Mutating a minibinder against a bacterial cupin protein

The target is a bacterial protein containing a cupin type-2 domain. The binding site spans several strands and their neighbouring loops, mixing aromatic side chains with polar and charged ones.

Target sequence: MDVKTFLFTDDGSIPNHPDYPALLYRGVFDDPSGMRETFAHNEWTNSWVNGVFDYHHYHSNTHEVLGVLQGEATLQLGGTNGDLVRVRLGDVLVLPAGTGHRRIEMSEDFQVVGAYPDGRDYDTLTGKTEERPDNVKRIEQVDKPKFDPVFGTTGPLHEEWTKEETL

Starting binder, 76 residues: NEELYRKLDKVKNIKELIGFLEDVLANPEKYGMSDEVVDHFKDALSGARMLDRKGQADPGNFKHAKKHARVLISFI

Modelled complex:
């Protein structure tokens, strides 16, 4: 399995997550039809199927998983100066709270499933000045999820989502 | 725009959401919408129509689409 990591800094508009990278699991599903159920088994729920919004946004109160059910797209992660990332059918993208994302371009049939740890009712913020500082405070308070959305008690989330402790 | 937020709050299903988006797009100058904001609304309408056409407008998908529309009003 090919895993890509993306750590973003606060760009003044989109806060991003100071500690956790976004994770891209390339081609982790050969058949995406069970993707929503796999996420739910790992307690990532309150799910939906749709596209990805074409403006930058983030969720300050929860992490998010996106699984590509159909087609492909170019997403921008981490804000306007962030990375352009191609995603396709069978890919899974795990977004820490605060991580900016938007869709730049997509195939006609592009669809993702989105889901949230413990089925959190997510907010949607766009980087306006008045969102601060409460948005940053909320992001810092979002607990690490108990389970990787794909692998449960194992998997890249547990390896990559750590906070450095020096003592 | 309090009027649009109140109208959106009354939307209860995907077909009503499509109608809401169509009504906004029919009169963009009434709301002072820039071309960029118009394009975002058109994208939202396309997504809502896809959900309806494919029979994918379950409560979770409808809730997500409605949240999208609410954010777009904030750009006006």
């Amino acid at each position: 399995m090919d895993v890509k990591t993306f750590l973003f800094t606060d760009d003044g508009s989109i806060p991003n997550h100071p500690d956790y990278p976004a994770l891209l699991y390339r081609g982790v599903f050969d058949d995406p039809s069970g993707m929503r159920e796999t996420f739910a088994h790992n307690e990532w729920t309150n799910s939906w199927v749709n596209g990805v919004f074409d403006y930058h946004h983030y969720h300050s109160n929860t992490h998010e998983v996106l699984g590509v059910l159909q087609g492909e797209a170019t997403l921008q992660l981490g804000g306007t100066n962030g990375d352009l990332v191609r995603v396709r059918l069978g890919d899974v993208l795990v977004l820490p709270a605060g991580t900016g994302h938007r869709r730049i371009e997509m195939s006609e049939d592009f669809q993702v499933v989105g889901a949230y740890p413990d089925g959190r009712d997510y907010d949607t913020l766009t980087g306006k000045t008045e969102e601060r500082p409460d948005n940053v405070k909320r992001i810092e308070q979002v607990d690490k999820p108990k389970f990787d959305p794909v692998f449960g008690t194992t998997g890249p989330l547990h390896e990559e989502w750590t906070k450095e402790e020096t003592l | 725009n309090e009027e649009l937020y109140r109208k959106l709050d009354k939307v209860k299903n995907i077909k009503e959401l499509i109608g809401f988006l169509e009504d906004v797009l029919a009169n963009p100058e009434k709301y002072g919408m820039s071309d960029e904001v118009v394009d975002h609304f058109k994208d939202a309408l396309s997504g809502a129509r896809m959900l309806d056409r494919k029979g994918q407008a379950d409560p979770g998908n409808f809730k997500h689409a409605k949240k999208h529309a609410r954010v777009l009003i904030s750009f006006i």

The binder's third helix meets target D54, Y55, R103 and Q111, while its fourth lies along target W48, N50, F53, Y55 and the loop from D121 to K128. Every structure here, and every gain, loss or tie in binding, is computed rather than measured. Each trial mutates the working design, meaning the best so far, and only improvements are carried forward.

Q: Is the interaction with the target likely to be reinforced by N61F+H64W?

A: No, it is likely to be badly undermined. Binder N61 and H64 both rest on target W48 and hydrogen-bond to the target's V49 backbone and N50, respectively. The variant cannot be placed reliably on the target. Two bulky rings may crowd this patch, though neither can be blamed alone.

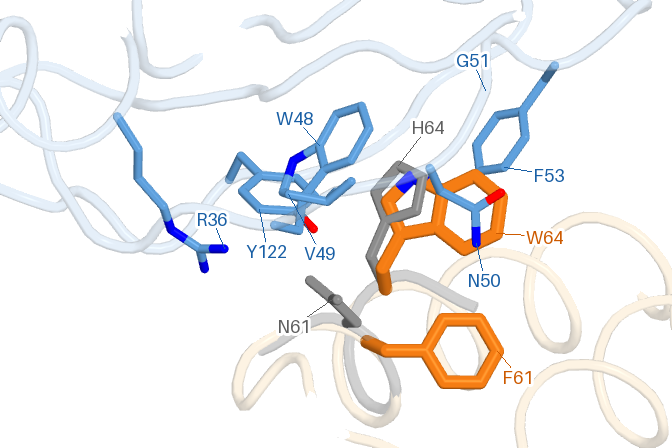
N61F+H64W, with old side chains gray, new ones orange and target residues, including W48, V49 and N50, blue. In every panel, a dashed line is a polar contact in that particular model; some don't hold up in repeat predictions, and the text doesn't count them.

Q: Does K54R+N61M leave the binder's affinity intact?

A: No, predicted affinity drops. Binder R54 settles against target Q111, but M61 only grazes target W48 and V49. Methionine has no amide, and the vanished hydrogen bond to the V49 backbone is a plausible cost.

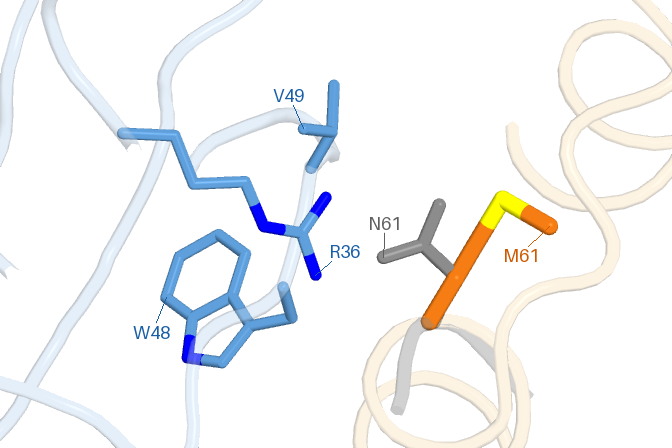
N61M beside target R36, W48 and V49.

Q: What does K63Y+K67Q do to affinity for the target?

A: It raises predicted affinity, and both mutations enter the working design. The two lysines give up salt bridges to target D121. Binder Y63 instead hydrogen-bonds to D121 and lies against target Y122, which binder H64 now also reaches, while Q67 has no lasting contact. Aromatic packing may be worth more than charge pairing on this loop.

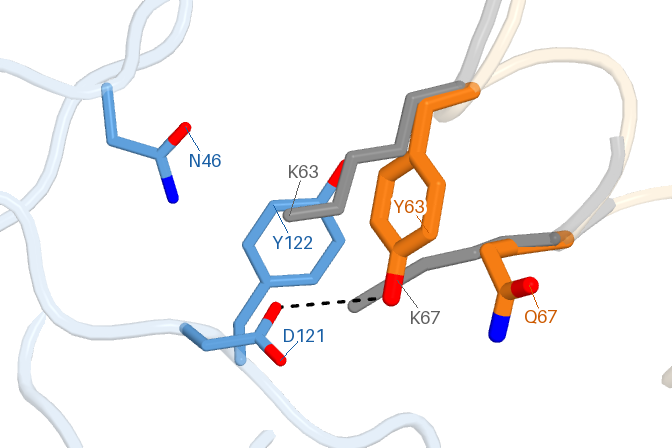
K63Y+K67Q beside target D121 and Y122.

Q: Does the L51R+S74Y variant outperform the working design at binding?

A: No, it is predicted to underperform. Binder R51 gains a hydrogen bond to the target's V49 backbone, while Y74 trades serine's hydrogen bonds to target K128 for packing. The binder shifts and its H40 leaves target D54 and Y55, which may outweigh the gains.

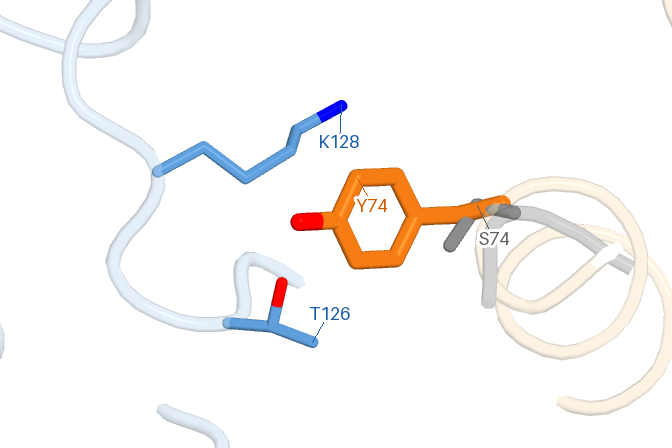
S74Y beside target T126 and K128.

Q: What's the verdict on D43N+Y63L?

A: Unfavourable, with weaker predicted binding. Binder N43 replaces a like-charge encounter with target D54 by a hydrogen bond, but forfeits the salt bridge to target R103. Binder L63 keeps neither of tyrosine's contacts with target D121 and Y122. Either loss could contribute.

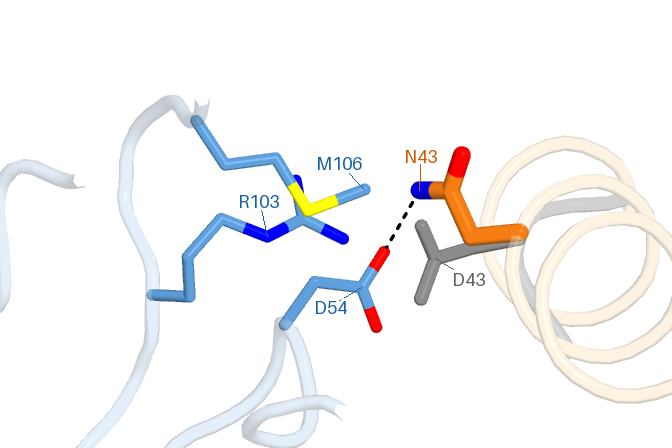
D43N beside target D54, R103 and M106.

Q: What is the expected affinity change for the D58Y+H64L variant?

A: A large decrease is expected. Binder L64 touches the same target residues as histidine but cannot hydrogen-bond to target N50, and Y58 loses a marginal contact with target R36. Binder M50 and Q56 also let go of target Q111. Packing alone may be insufficient at position 64.

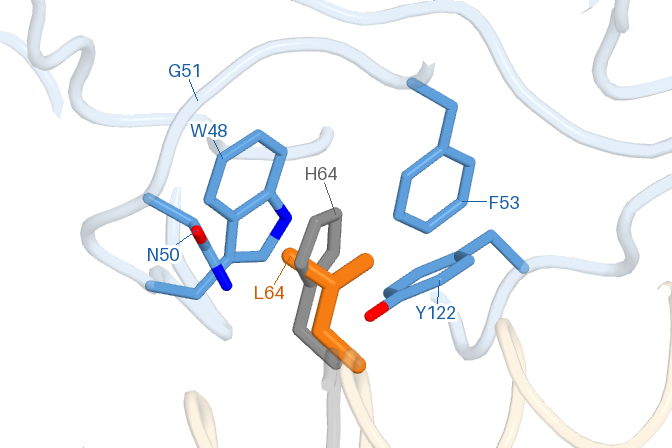
H64L among target W48, N50, F53 and Y122.

Q: Is Q56L likely to reinforce the interaction?

A: No, it likely weakens it greatly. Q56, in a binder loop, hydrogen-bonds to target Q111, whereas leucine finds no stable partner. Binder H40 and D43 also lose packing against target D54. New bonds form at target Y122 and T124, but apparently cannot replace this polar anchor.

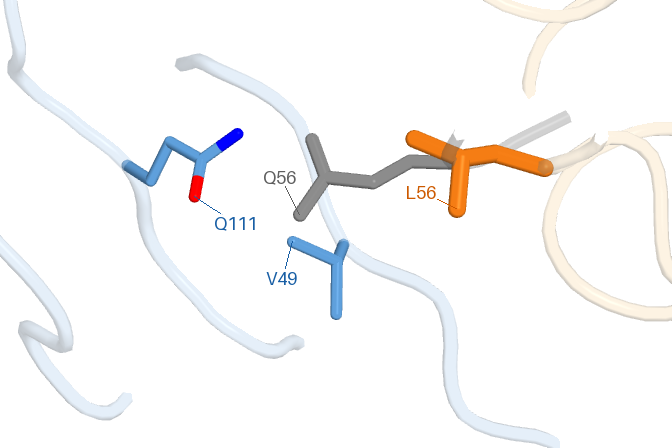
Q56L beside target V49 and Q111.

Q: Does H64M leave affinity intact?

A: No, modelled affinity falls sharply. Methionine still covers target W48, N50 and F53 but loses the N50 hydrogen bond and the contact with target Y122. The binder moves, pulling its H40 off target D54 and Y55. This single mutation suggests that histidine's polar ring helps position the whole binder.

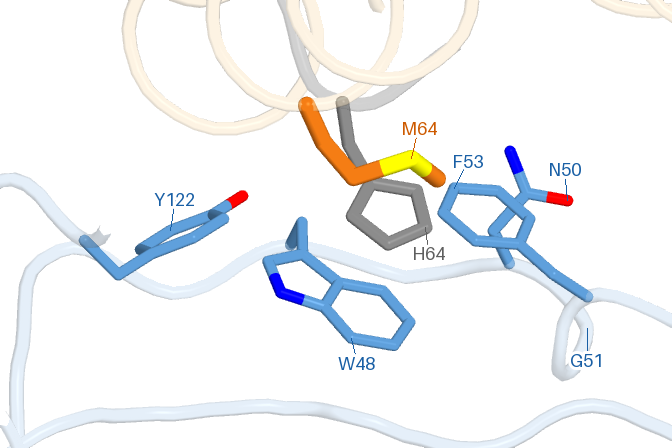
H64M among target W48, N50, F53 and Y122.

Q: Can you tell me what D39T+N61R does to affinity?

A: It leaves predicted affinity about unchanged, and neither mutation is kept. Binder position 39 loses only a glancing contact with target D54. Binder R61 stays against target W48 and V49 but lacks the backbone bond and approaches the positive target R36. As the binder shifts, its D58 forms a salt bridge with R36, perhaps compensating.

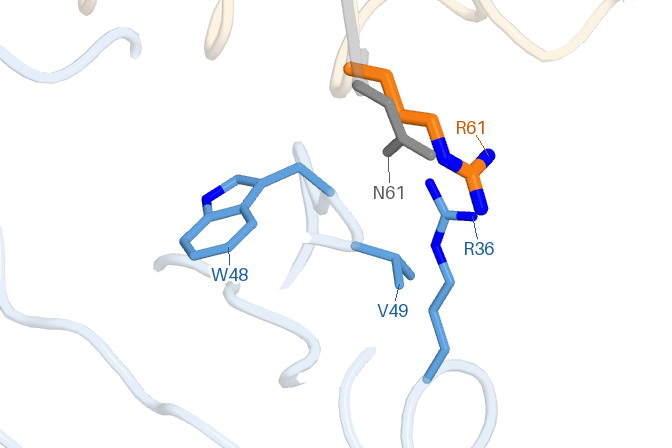
N61R beside target R36, W48 and V49.

Q: Does K54L+F75M bind better than the working design?

A: No, it is computed to bind less well. Binder position 54 remains at the fringe of target Q111. Binder F75 spans target Y55 and T126, whereas methionine reaches only Y55, and binder H68 loses its hydrogen bond to that tyrosine. The broad ring may fill this spot better.

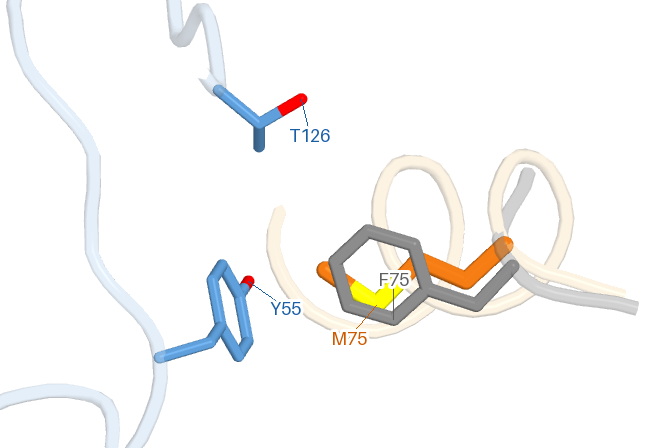
F75M beside target Y55 and T126.

Q: What's the verdict on D43Y+H64A?

A: Very unfavourable, with far weaker predicted binding. Binder Y43 leans on target R103 without aspartate's salt bridge. Binder A64 retains only target W48, abandoning N50, F53 and Y122. The result fits the other replacements of H64, although the two mutations' shares are unknown.

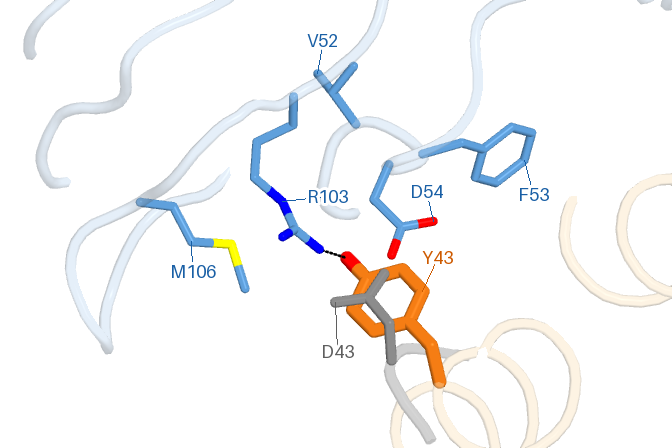
D43Y beside target D54, R103 and M106.

Q: What affinity change is expected for L72F?

A: A large predicted decrease. Leucine sits against target Y55, and phenylalanine adds target F53. However, binder H40 and D43 lose packing around target D54 and Y55. The larger side chain may wedge the neighbouring helix away, so an extra local contact need not help overall.

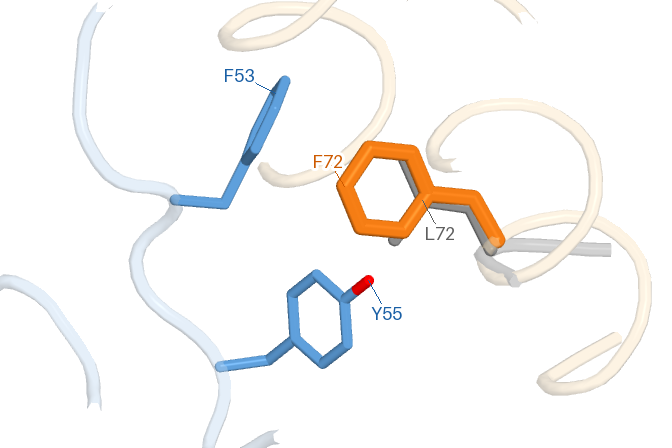
L72F beside target F53 and Y55.

Q: Is the interaction likely to be strengthened by K54G?

A: No, it is likely to be much weaker. The lysine only brushes target Q70 and Q111, but with glycine, binder M50 also loses Q111. These contacts hardly explain so large an effect. Glycine's flexibility may destabilise the third helix.

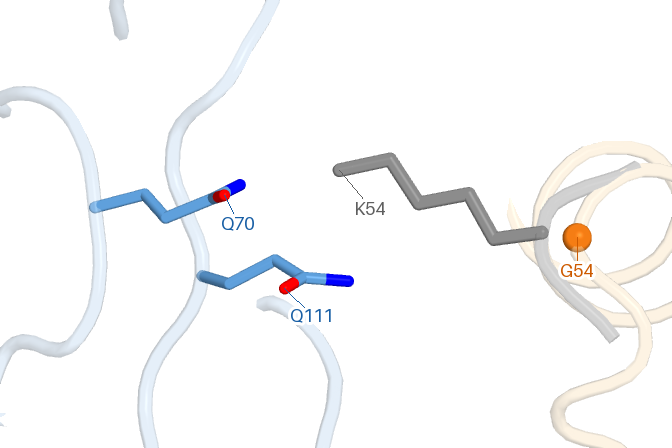
K54G beside target Q70 and Q111.

Q: Does K54R leave the binder's affinity intact?

A: Yes, predicted affinity is essentially the same, so K54 stays. Arginine turns a faint contact with target Q111 into a hydrogen bond without evident benefit. This points to N61M as the liability in K54R+N61M, although the working design has since changed.

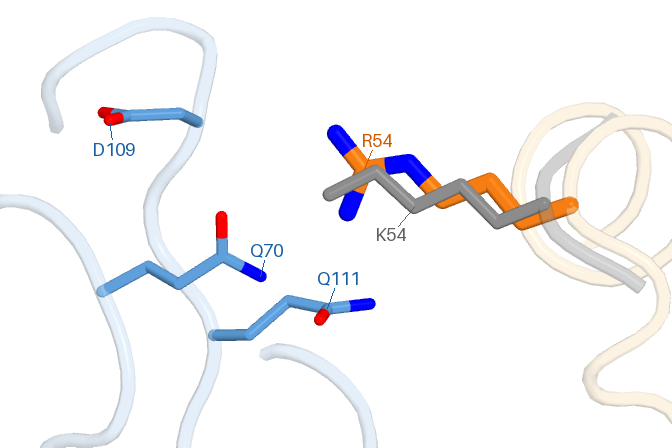
K54R beside target Q70, D109 and Q111.

Q: What does N61S do to affinity?

A: It raises computed affinity and joins the working design. Serine keeps the contact with target W48 and the hydrogen bond to the target's V49 backbone, while shedding the packing on V49. Binder D58 gains a salt bridge to target R36, perhaps because the shorter side chain lets the nearby loop approach.

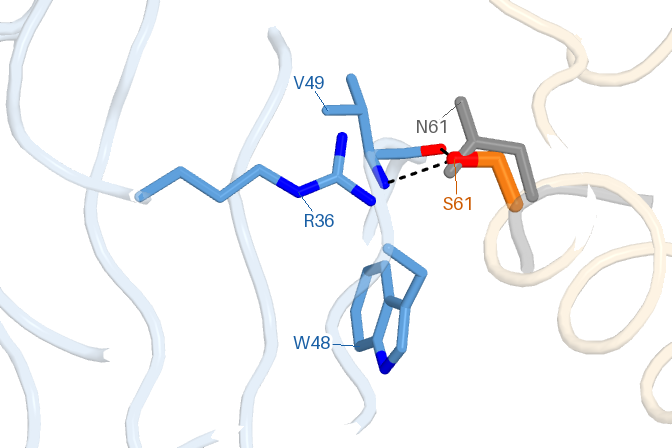
N61S beside target R36, W48 and V49.

Q: Does the H40E+L51A variant outperform the working design?

A: No, it underperforms in predicted binding. Binder H40 hydrogen-bonds to target D54 and nestles against D54 and Y55, whereas glutamate merely brings a second negative charge close. Binder D43 loses its bridge to target R103, and A51 drops leucine's faint contacts. Repulsion is a reasonable explanation, though H40E is not tested alone.

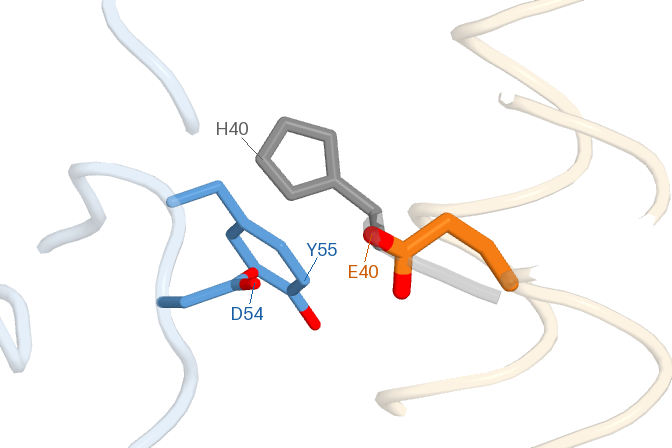
H40E beside target D54 and Y55.

Q: What's the verdict on Q67I+L72T?

A: Favourable: predicted binding improves, and both mutations are kept. Binder I67 lightly touches target T124, where glutamine has no steady partner. Binder T72 replaces leucine's packing on target Y55 with side-chain and backbone hydrogen bonds, and binder H68 switches to bonding Y55 through its own backbone. A small polar residue may suit the tyrosine's hydroxyl, but the credit belongs to the pair.

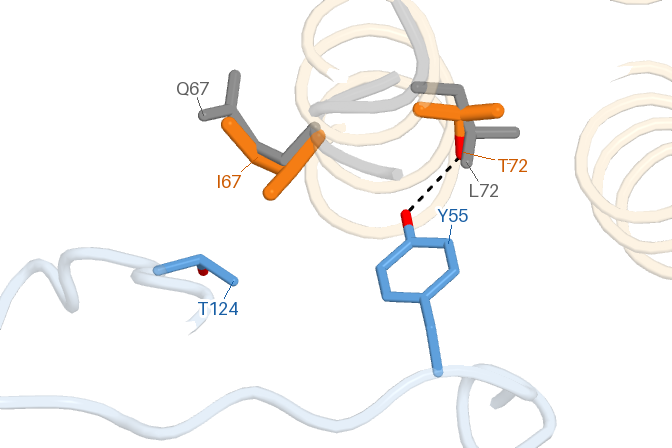
Q67I+L72T beside target Y55 and T124.

Q: What is the expected affinity change for L51E+V71G?

A: A decrease is expected. Binder E51, like leucine, only skims target V49 and N50. Glycine removes valine's packing against target Y55 and T124 and may loosen the helix. Some contacts appear elsewhere, but binder K54, Q56 and H64 lose their hydrogen bonds to target Q70, Q111 and N50, respectively.

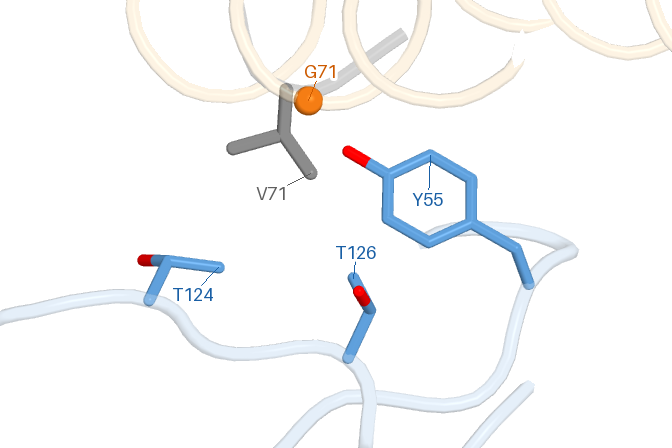
V71G beside target Y55, T124 and T126.

The best design overall carries N61S+K63Y+K67I+L72T, with position 67 changing by way of glutamine. It is predicted to bind far better than the start, and its interface is modelled with confidence.

Final sequence: NEELYRKLDKVKNIKELIGFLEDVLANPEKYGMSDEVVDHFKDALSGARMLDRKGQADPGSFYHAKIHARVTISFI

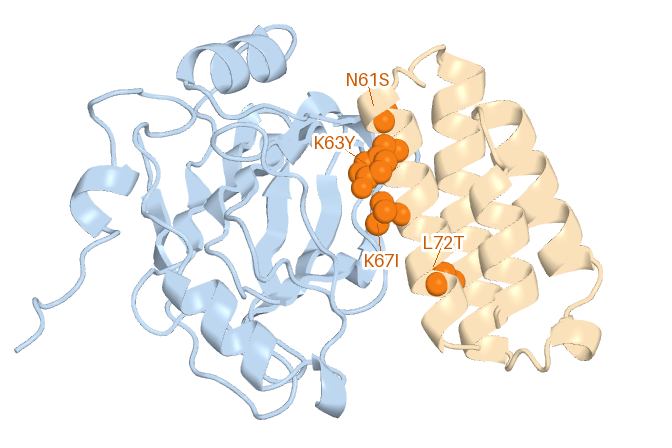
The final complex, with the target pale blue, the binder pale orange and side chains that differ from the start as orange spheres.

Against this target, the predictions favour side chains that combine packing with a well-placed hydrogen bond. The clearest case is binder H64, which bonds to target N50 amid W48, F53 and Y122, and every variant replacing it fares far worse. Nearby, they favour serine at binder position 61 for the target's V49 backbone and glutamine at 56 for target Q111. On evidence from paired mutations, they also favour tyrosine at binder position 63 for target D121 and Y122, an uncharged residue at 67, and valine, threonine and phenylalanine at 71, 72 and 75 around target Y55.

At the edges, the best model sets binder H40 against target D54 and pairs binder D43 and D58 with target R103 and R36, while lysine or arginine serves at binder position 54. The predictions argue against a bulky ring at binder position 72, glycine at 54 and hydrophobic substitutes at 56 or 64, and less directly against glycine at 71 or an acid at 40. They favour new contacts that leave the rest of the interface in place.